# Recognition of a PMI1 strand surface by a nanobody

The nanobody covers a patch of β-strands and adjoining loops on Arabidopsis thaliana PLASTID MOVEMENT IMPAIRED 1 (PMI1), where exposed backbone lies among acidic and nonpolar side chains. Every structure and effect on binding described here is computed, not measured.

Target sequence: LVRIGMQKLSCLLSVEVVAAQNLPASMNGLRLGVCVRKKETKDGAVQTMPCRVSQGSADFEETLFIKCHVYYSPANGKGSPAKFEARPFLFYLFAVDAKELEFGRHVVDLSELIQESVEKMNYEGARVRQWDMNWGLSGKAKGGELALKLGFQI

Starting nanobody, numbered sequentially rather than by an antibody scheme: EVQLVESGGGLVQPGGSLRLSCAASGFTFSSEYWIGWVRRAPGKGEELVARISGSGDSTSYADSVKGRFTISADISKNTAYLQMNSLRVEDTAVYYCARDYGELYSFDYWGQGTLVTVSS

Predicted structure:
């Protein structure tokens, strides 16, 4: 179904998964993955190849590309800016062989990244194309961090 | 019987290009399966190169090949491709096509492999 009064923007979300770092020594030897999926559905989940923790780090060095759509209401000539419908994605680190372990969940709304990119173009004449994320981990991984770089293409 | 047959390997100079093909039989590309390329260089373990979902909607690449290699699929031919551009000596390896089933990273069927040699 087409949303009434909205247009469809086809996007390619890019997720460069750099590393999970500063992990406790008790995690050495675990195989970790990073999963990315739409928050509102379970379909379209994509995960990295498992990486084994060595010396407190799992170095994924893998980029995921996920095709998706964002609906928006176009800007009009009366000063109403374009409005993008929410498109939240869920990100989490997991242990391949110990799925009961939880390390926290993180949500990024692609519509907010698109909005920020539009605003930077309008005010600064530059398009922001990459967002560096360094998320604190929880649970058994408390004290560690997950490093990602997010982007999108249209 | 599930089979994966690779082709397109060979000898190429640095900076050159090759296109690998993986013809699948015994199953049809679908959302349940991913097709991946994995390589093994001399004296090294297996390295994921690229994966594509059976729907074509999602891909992944090792950062060492991102921007140079492109994975694609032609569902009508039940064939996956790996376009390799800007080849480097460190890309020298046997390249395997493999099927990845489900959400878990687990290759259940492998091809015989095709040798890619990048040398001046």
């Amino acid at each position: 179904l087409v949303r009434i009064g909205m247009q469809k923007l086809s996007c390619l979300l890019s997720v460069e998964v750099v590393a999970a770092q500063n992990l406790p020594a008790s995690m050495n030897g675990l195989r970790l993955g990073v999963c990315v999926r739409k928050k509102e559905t379970k379909d379209g989940a994509v995960q990295t190849m498992p990486c084994r923790v060595s010396q407190g780090s799992a170095d994924f060095e893998e980029t995921l590309f996920i095709k998706c759509h964002v609906y928006y209401s176009p800007a009009n000539g009366k000063g109403s800016p374009a409005k993008f419908e929410a498109r939240p994605f869920l990100f989490y680190l997991f242990a391949v062989d110990a799925k009961e372990l939880e390390f926290g969940r993180h949500v990024v709304d692609l519509s907010e990244l698109i909005q920020e990119s539009v605003e930077k173009m309008n005010y600064e004449g530059a398009r922001v194309r990459q967002w560096d994320m360094n998320w604190g981990l929880s649970g058994k991984a408390k004290g560690g961090e997950l490093a990602l770089k997010l982007g999108f293409q249209i | 019987e599930v089979q994966l047959v690779e082709s397109g390997g060979g000898l190429v100079q640095p900076g050159g290009s090759l296109r690998l093909s993986c013809a699948a039989s015994g199953f049809t590309f679908s959302s349940e399966y991913w097709i991946g390329w994995v390589r093994r260089a001399p004296g090294k373990g297996e390295e994921l190169v690229a994966r594509i979902s059976g729907s074509g909607d999602s891909t992944s690449y090792a950062d060492s090949v991102k921007g140079r290699f492109t994975i694609s699929a032609d569902i009508s031919k039940n064939t996956a491709y790996l376009q390799m551009n800007s080849l480097r000596v460190e890309d020298t390896a046997v390249y395997y096509c493999a099927r990845d089933y489900g959400e878990l990273y687990s290759f259940d069927y492998w091809g015989q492999g095709t040798l890619v040699t990048v040398s001046s």

Binder D57 and T59 in CDR2, with framework Y61 and D63, pair backbone to backbone with target K67, F65, T63 and E61, respectively. In CDR3, binder Y105 rests against target M49 and P50. Each step applies swaps to the baseline, the best binder so far.

## 1. Y101S, L104Y, Y105W

After Y101S, L104Y and Y105W, the predicted interface is about as stable as before. In CDR3, Y104 packs against target Q47, which leucine only grazed, while W105 keeps target P50 and trades M49 for Q47. Binder position 101 makes no steady contact either way. The baseline stays.

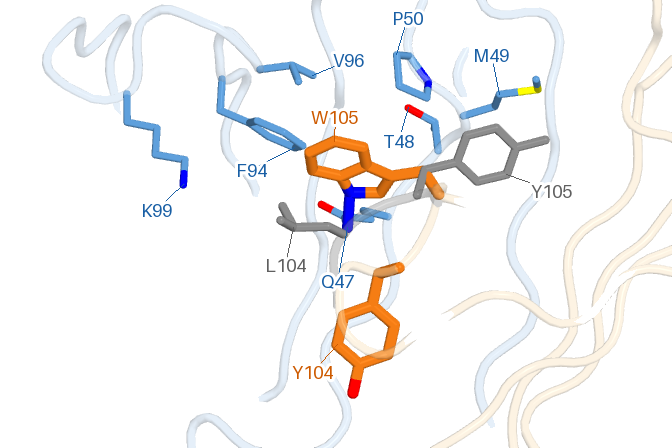
Y105W and L104Y near target Q47, M49 and P50, with old side chains gray, new ones orange and target residues blue. Only one of the repeated predictions is pictured each time, with dashes for its possible hydrogen bonds; some don't hold up in repeat predictions, and the text doesn't count them.

## 2. G102S, Y105W, S106D

G102S, Y105W and S106D bring a large predicted affinity loss and are dropped. Of these positions, only 105 had steady contacts, and the variant cannot be placed reliably. Since W105 was tolerated in step 1, suspicion falls on the lost glycine or the added aspartate.

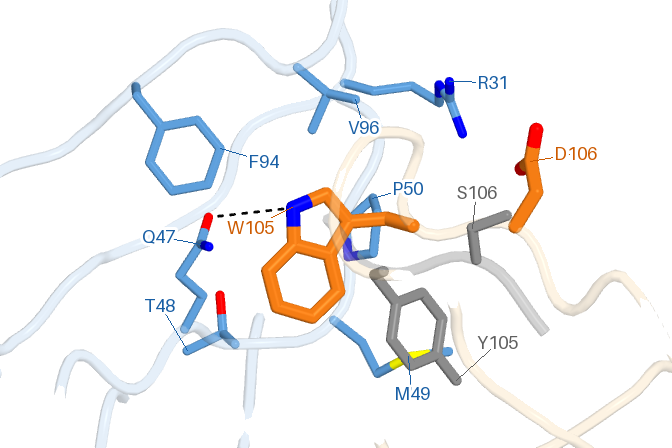
Y105W and S106D with target R31, Q47, M49 and P50.

## 3. Y101S, E103Y, L104E, S106G

With Y101S, E103Y, L104E and S106G, the nanobody is expected to bind more readily, and all four swaps enter the baseline. The contacts do not explain why. None of the new residues touches PMI1 steadily, the backbone hydrogen bond from binder 103 to target Q47 disappears, and binder Y105 leaves target M49 and P50.

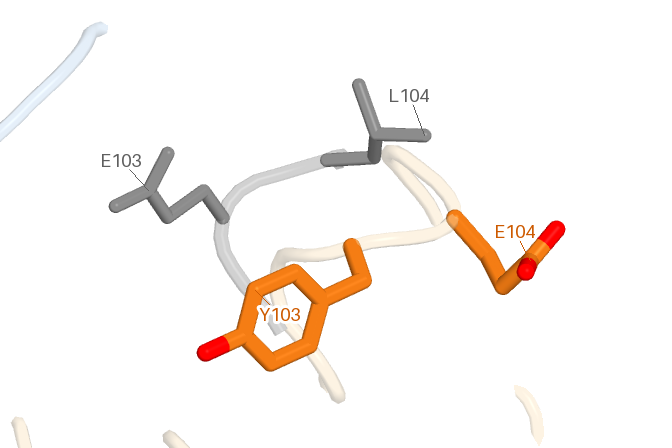
L104E and E103Y, with the old binder laid onto the new pose and no target residue close enough to draw.

## 4. S101T, Y105L, G106D

Against the baseline, S101T, Y105L and G106D are predicted to be far worse and are discarded. Binder Y105 only brushed target V96, the other two positions had no steady partner, and no dependable pose emerges. Aspartate at 106, shared with step 2, is a plausible but unisolated cause.

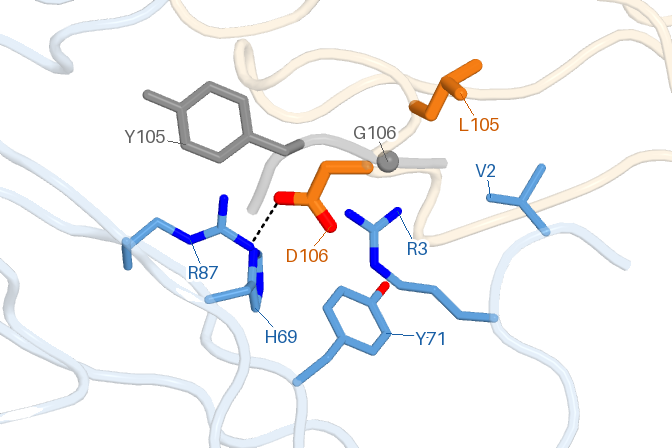
G106D and Y105L with target V2, R3, H69, Y71 and R87, the old binder laid onto the new pose.

## 5. Y105L, G106S

The modelled interface after Y105L and G106S is roughly as stable as before, so the baseline holds. Binder L105 gains packing with target Q47, P50 and F94, perhaps offset by binder S60 losing its packing with target E62 and L64. Tolerance of leucine here points to the other swaps in step 4.

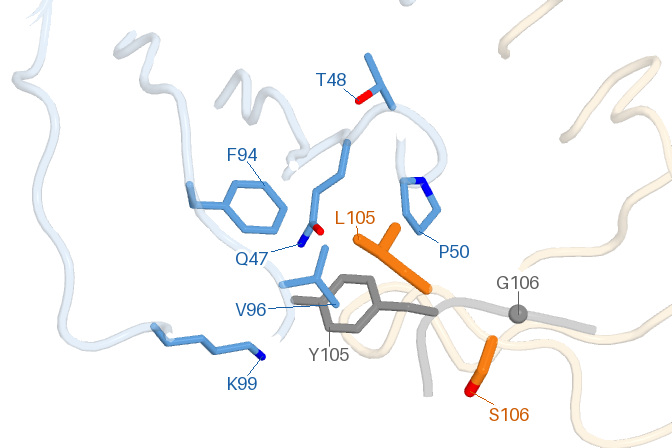
Y105L and G106S near target Q47, P50, F94 and V96.

## 6. S58E, Y105S

S58E and Y105S signal a large loss of predicted affinity and are rejected. Binder S58 lightly touched target V46, F65 and I66, and the variant has no trustworthy pose. A carboxylate may suit those nonpolar neighbours poorly, or serine may be too small at 105.

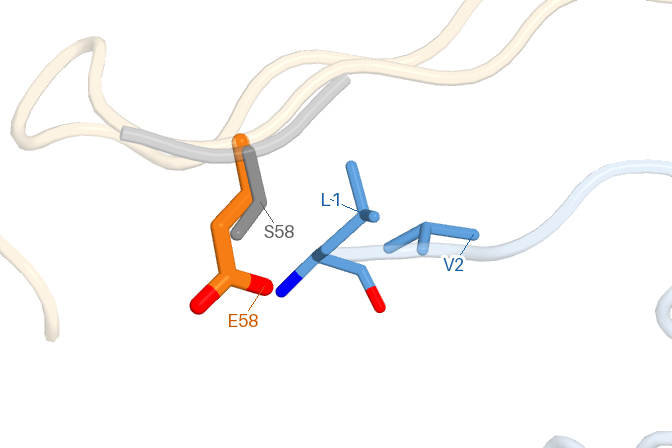
S58E with target L1 and V2, the old binder laid onto the new pose.

## 7. D63S, G102P, Y103E, E104L, G106S

Carrying D63S, G102P, Y103E, E104L and G106S, the nanobody is predicted to bind more readily and becomes the baseline. Framework D63 held its negative charge close to target E16. Serine keeps the backbone pairing with target E61 and adds hydrogen bonds to it, probably relieving repulsion as well.

In CDR3, P102 makes a backbone hydrogen bond to target Q47, which glycine scarcely reached, and binder Y105 regains target P50. The other three swaps restore starting residues. No single swap can take the credit.

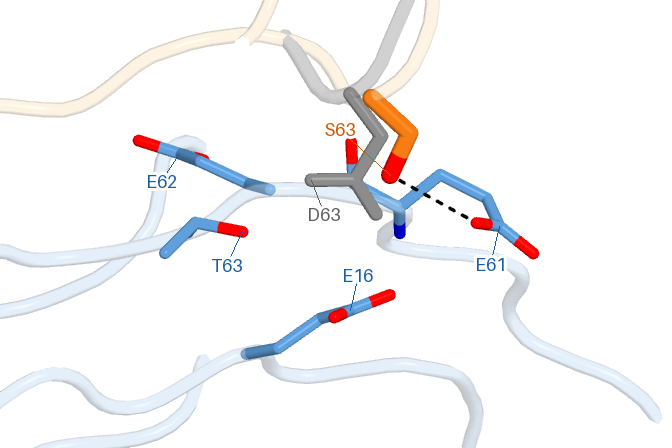
D63S among target E16, E61, E62 and T63.

## 8. S63N, Y105W, S106E

Relative to the baseline, S63N, Y105W and S106E are computed to be slightly worse and are not kept. Binder N63 reaches beyond target E61 to hydrogen-bond with E16 and T63. Binder W105 spreads over more of the target but gives up tyrosine's hydrogen bond to K99 for one to Q47, while binder E106 grazes target R31. Broader contact need not mean a better fit.

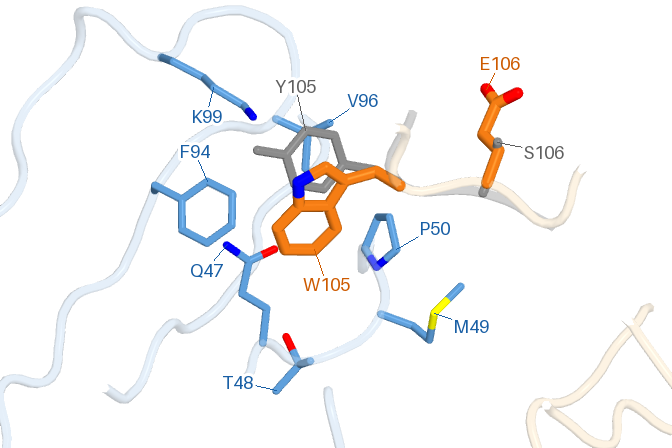
Y105W and S106E near target Q47, P50, F94 and K99.

## 9. S58Y, D100Y

After S58Y and D100Y, the predicted interface is more stable, and both swaps are carried forward. In CDR2, Y58 extends serine's contact with target V46 to G44 and I66. In CDR3, Y100 lies against target M49, which aspartate hardly touched. Either ring may help by burying nonpolar surface, although binder K66 loses its packing with target F65.

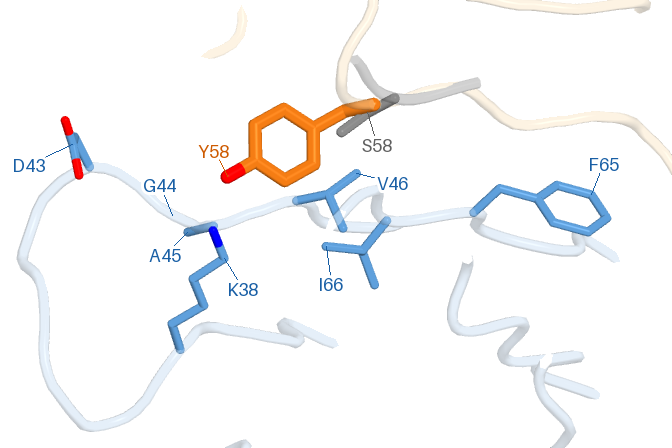
S58Y beside target G44, V46, F65 and I66.

## 10. E32R, S63N, Y100D

E32R, S63N and Y100D register a predicted affinity loss, leaving the baseline unchanged. Position 32 in CDR1 has no steady contact with either charge. Binder N63 again adds hydrogen bonds, whereas D100 largely lets go of target M49. The lost aromatic packing is a likely contributor.

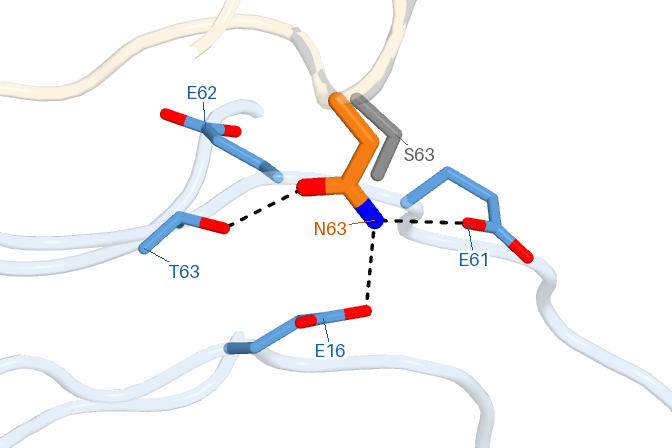
S63N with target E16, E61, E62 and T63.

## 11. S63N, K66A, Y100D

With S63N, K66A and Y100D, the nanobody is expected to bind less readily, and the swaps are set aside. Alanine at framework 66 removes the salt bridge to target E16 and most contact with T63, while binder D100 loses target M49. The extra hydrogen bonds of binder N63 apparently cannot compensate. Step 10 also declined with lysine intact, so the bridge's own worth is uncertain.

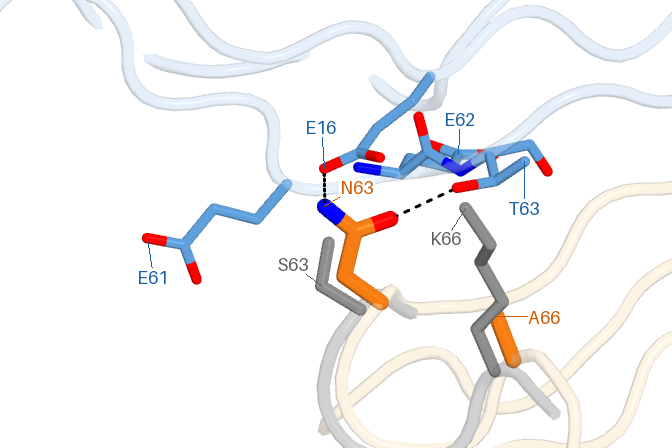
S63N and K66A with target E16, E61, E62 and T63.

## 12. T59W

T59W is predicted to be about equivalent to the baseline and is not adopted. Tryptophan keeps the backbone pairing with target F65 and adds packing against target L12, F65 and K67, while binder D57 loses its packing with K67. The main chain may matter more here than the side chain.

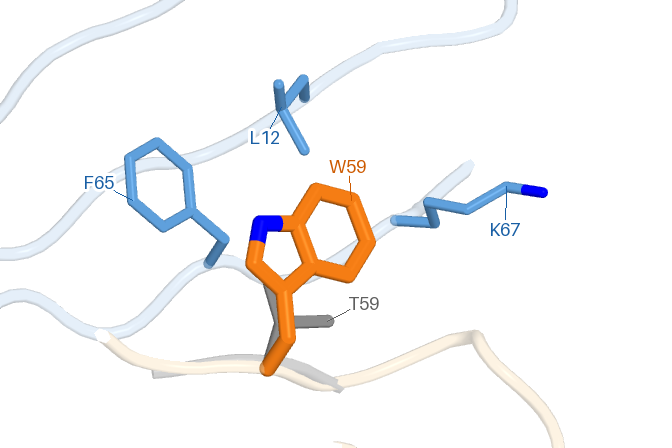
T59W beside target L12, F65 and K67.

## 13. S63N, Y100E

The modelled interface after S63N and Y100E is far less stable, and the baseline stands. Binder S63 engaged target E61 and binder Y100 covered target M49, but no reliable pose shows their replacements. Glutamate may be a poor partner for methionine, though charge alone cannot explain the severity, since variants with N63 and D100 kept a pose.

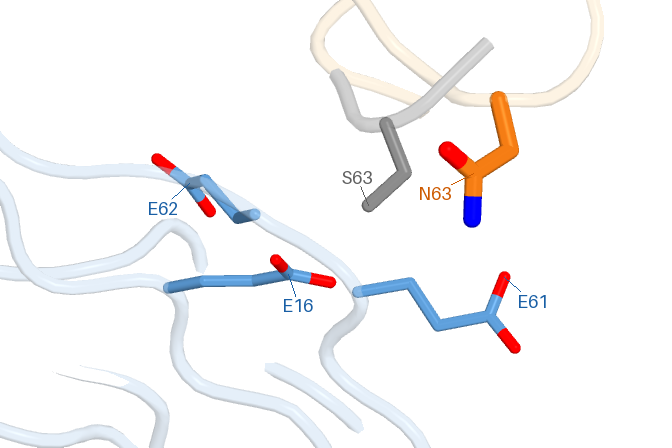
S63N with target E16, E61 and E62.

## 14. D57Q, Y100M, P102N

D57Q, Y100M and P102N point to a loss of predicted affinity and are left out. Binder Q57 keeps the backbone pairing with target K67 but not the packing, and binder M100 still covers target M49. Binder N102 loses the hydrogen bond to target Q47, and binder L48 and S60 also shed packing. Losing proline's rigidity may contribute.

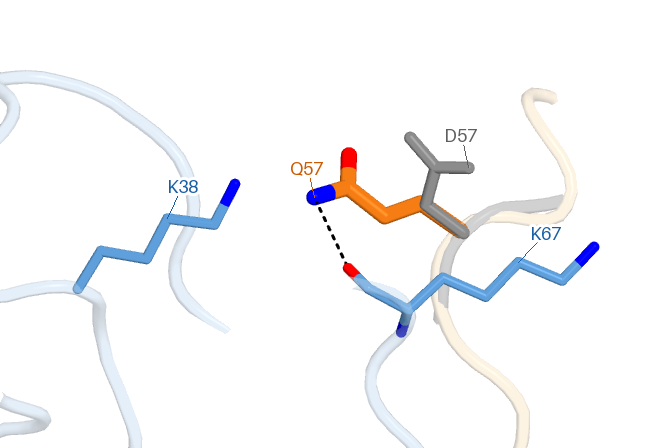
D57Q near target K38 and K67.

## What this surface asks of a binder

The best design comes from step 9 and is predicted to bind far better than the start. It carries S58Y, D63S, D100Y, Y101S and G102P.

Final sequence: EVQLVESGGGLVQPGGSLRLSCAASGFTFSSEYWIGWVRRAPGKGEELVARISGSGDYTSYASSVKGRFTISADISKNTAYLQMNSLRVEDTAVYYCARYSPELYSFDYWGQGTLVTVSS

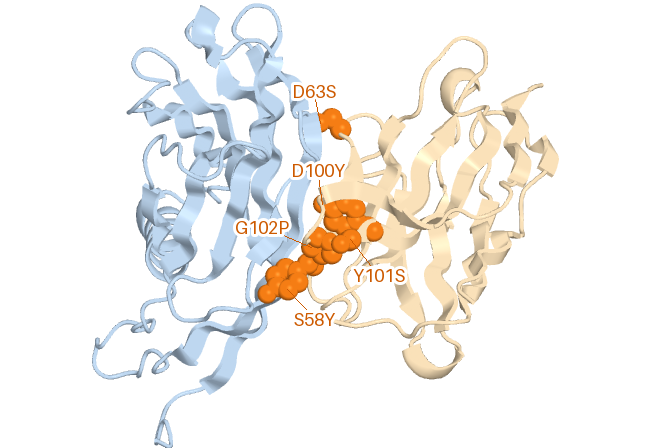
The final complex, with the target pale blue, the binder pale orange and side chains that differ from the start as orange spheres.

The predictions favor a binder that pairs its backbone at 57, 59, 61 and 63 with the target strand from E61 to K67. Near the acidic target residues, they favor a small neutral serine at binder 63, with binder R51 and K66 forming salt bridges to target E62 and E16. Tyrosines at binder 58 and 100 suit the nonpolar surface of target V46, I66 and M49. Proline suits 102, and 105 accepts tyrosine, tryptophan or leucine against target P50.

The predictions disfavor acids at binder 58 and 100 and aspartate at 106, and give no support to asparagine at 63, alanine at 66 or serine at 105. These preferences are inferred from combined swaps. The one isolated swap, at 59, suggests that added bulk alone need not improve predicted binding.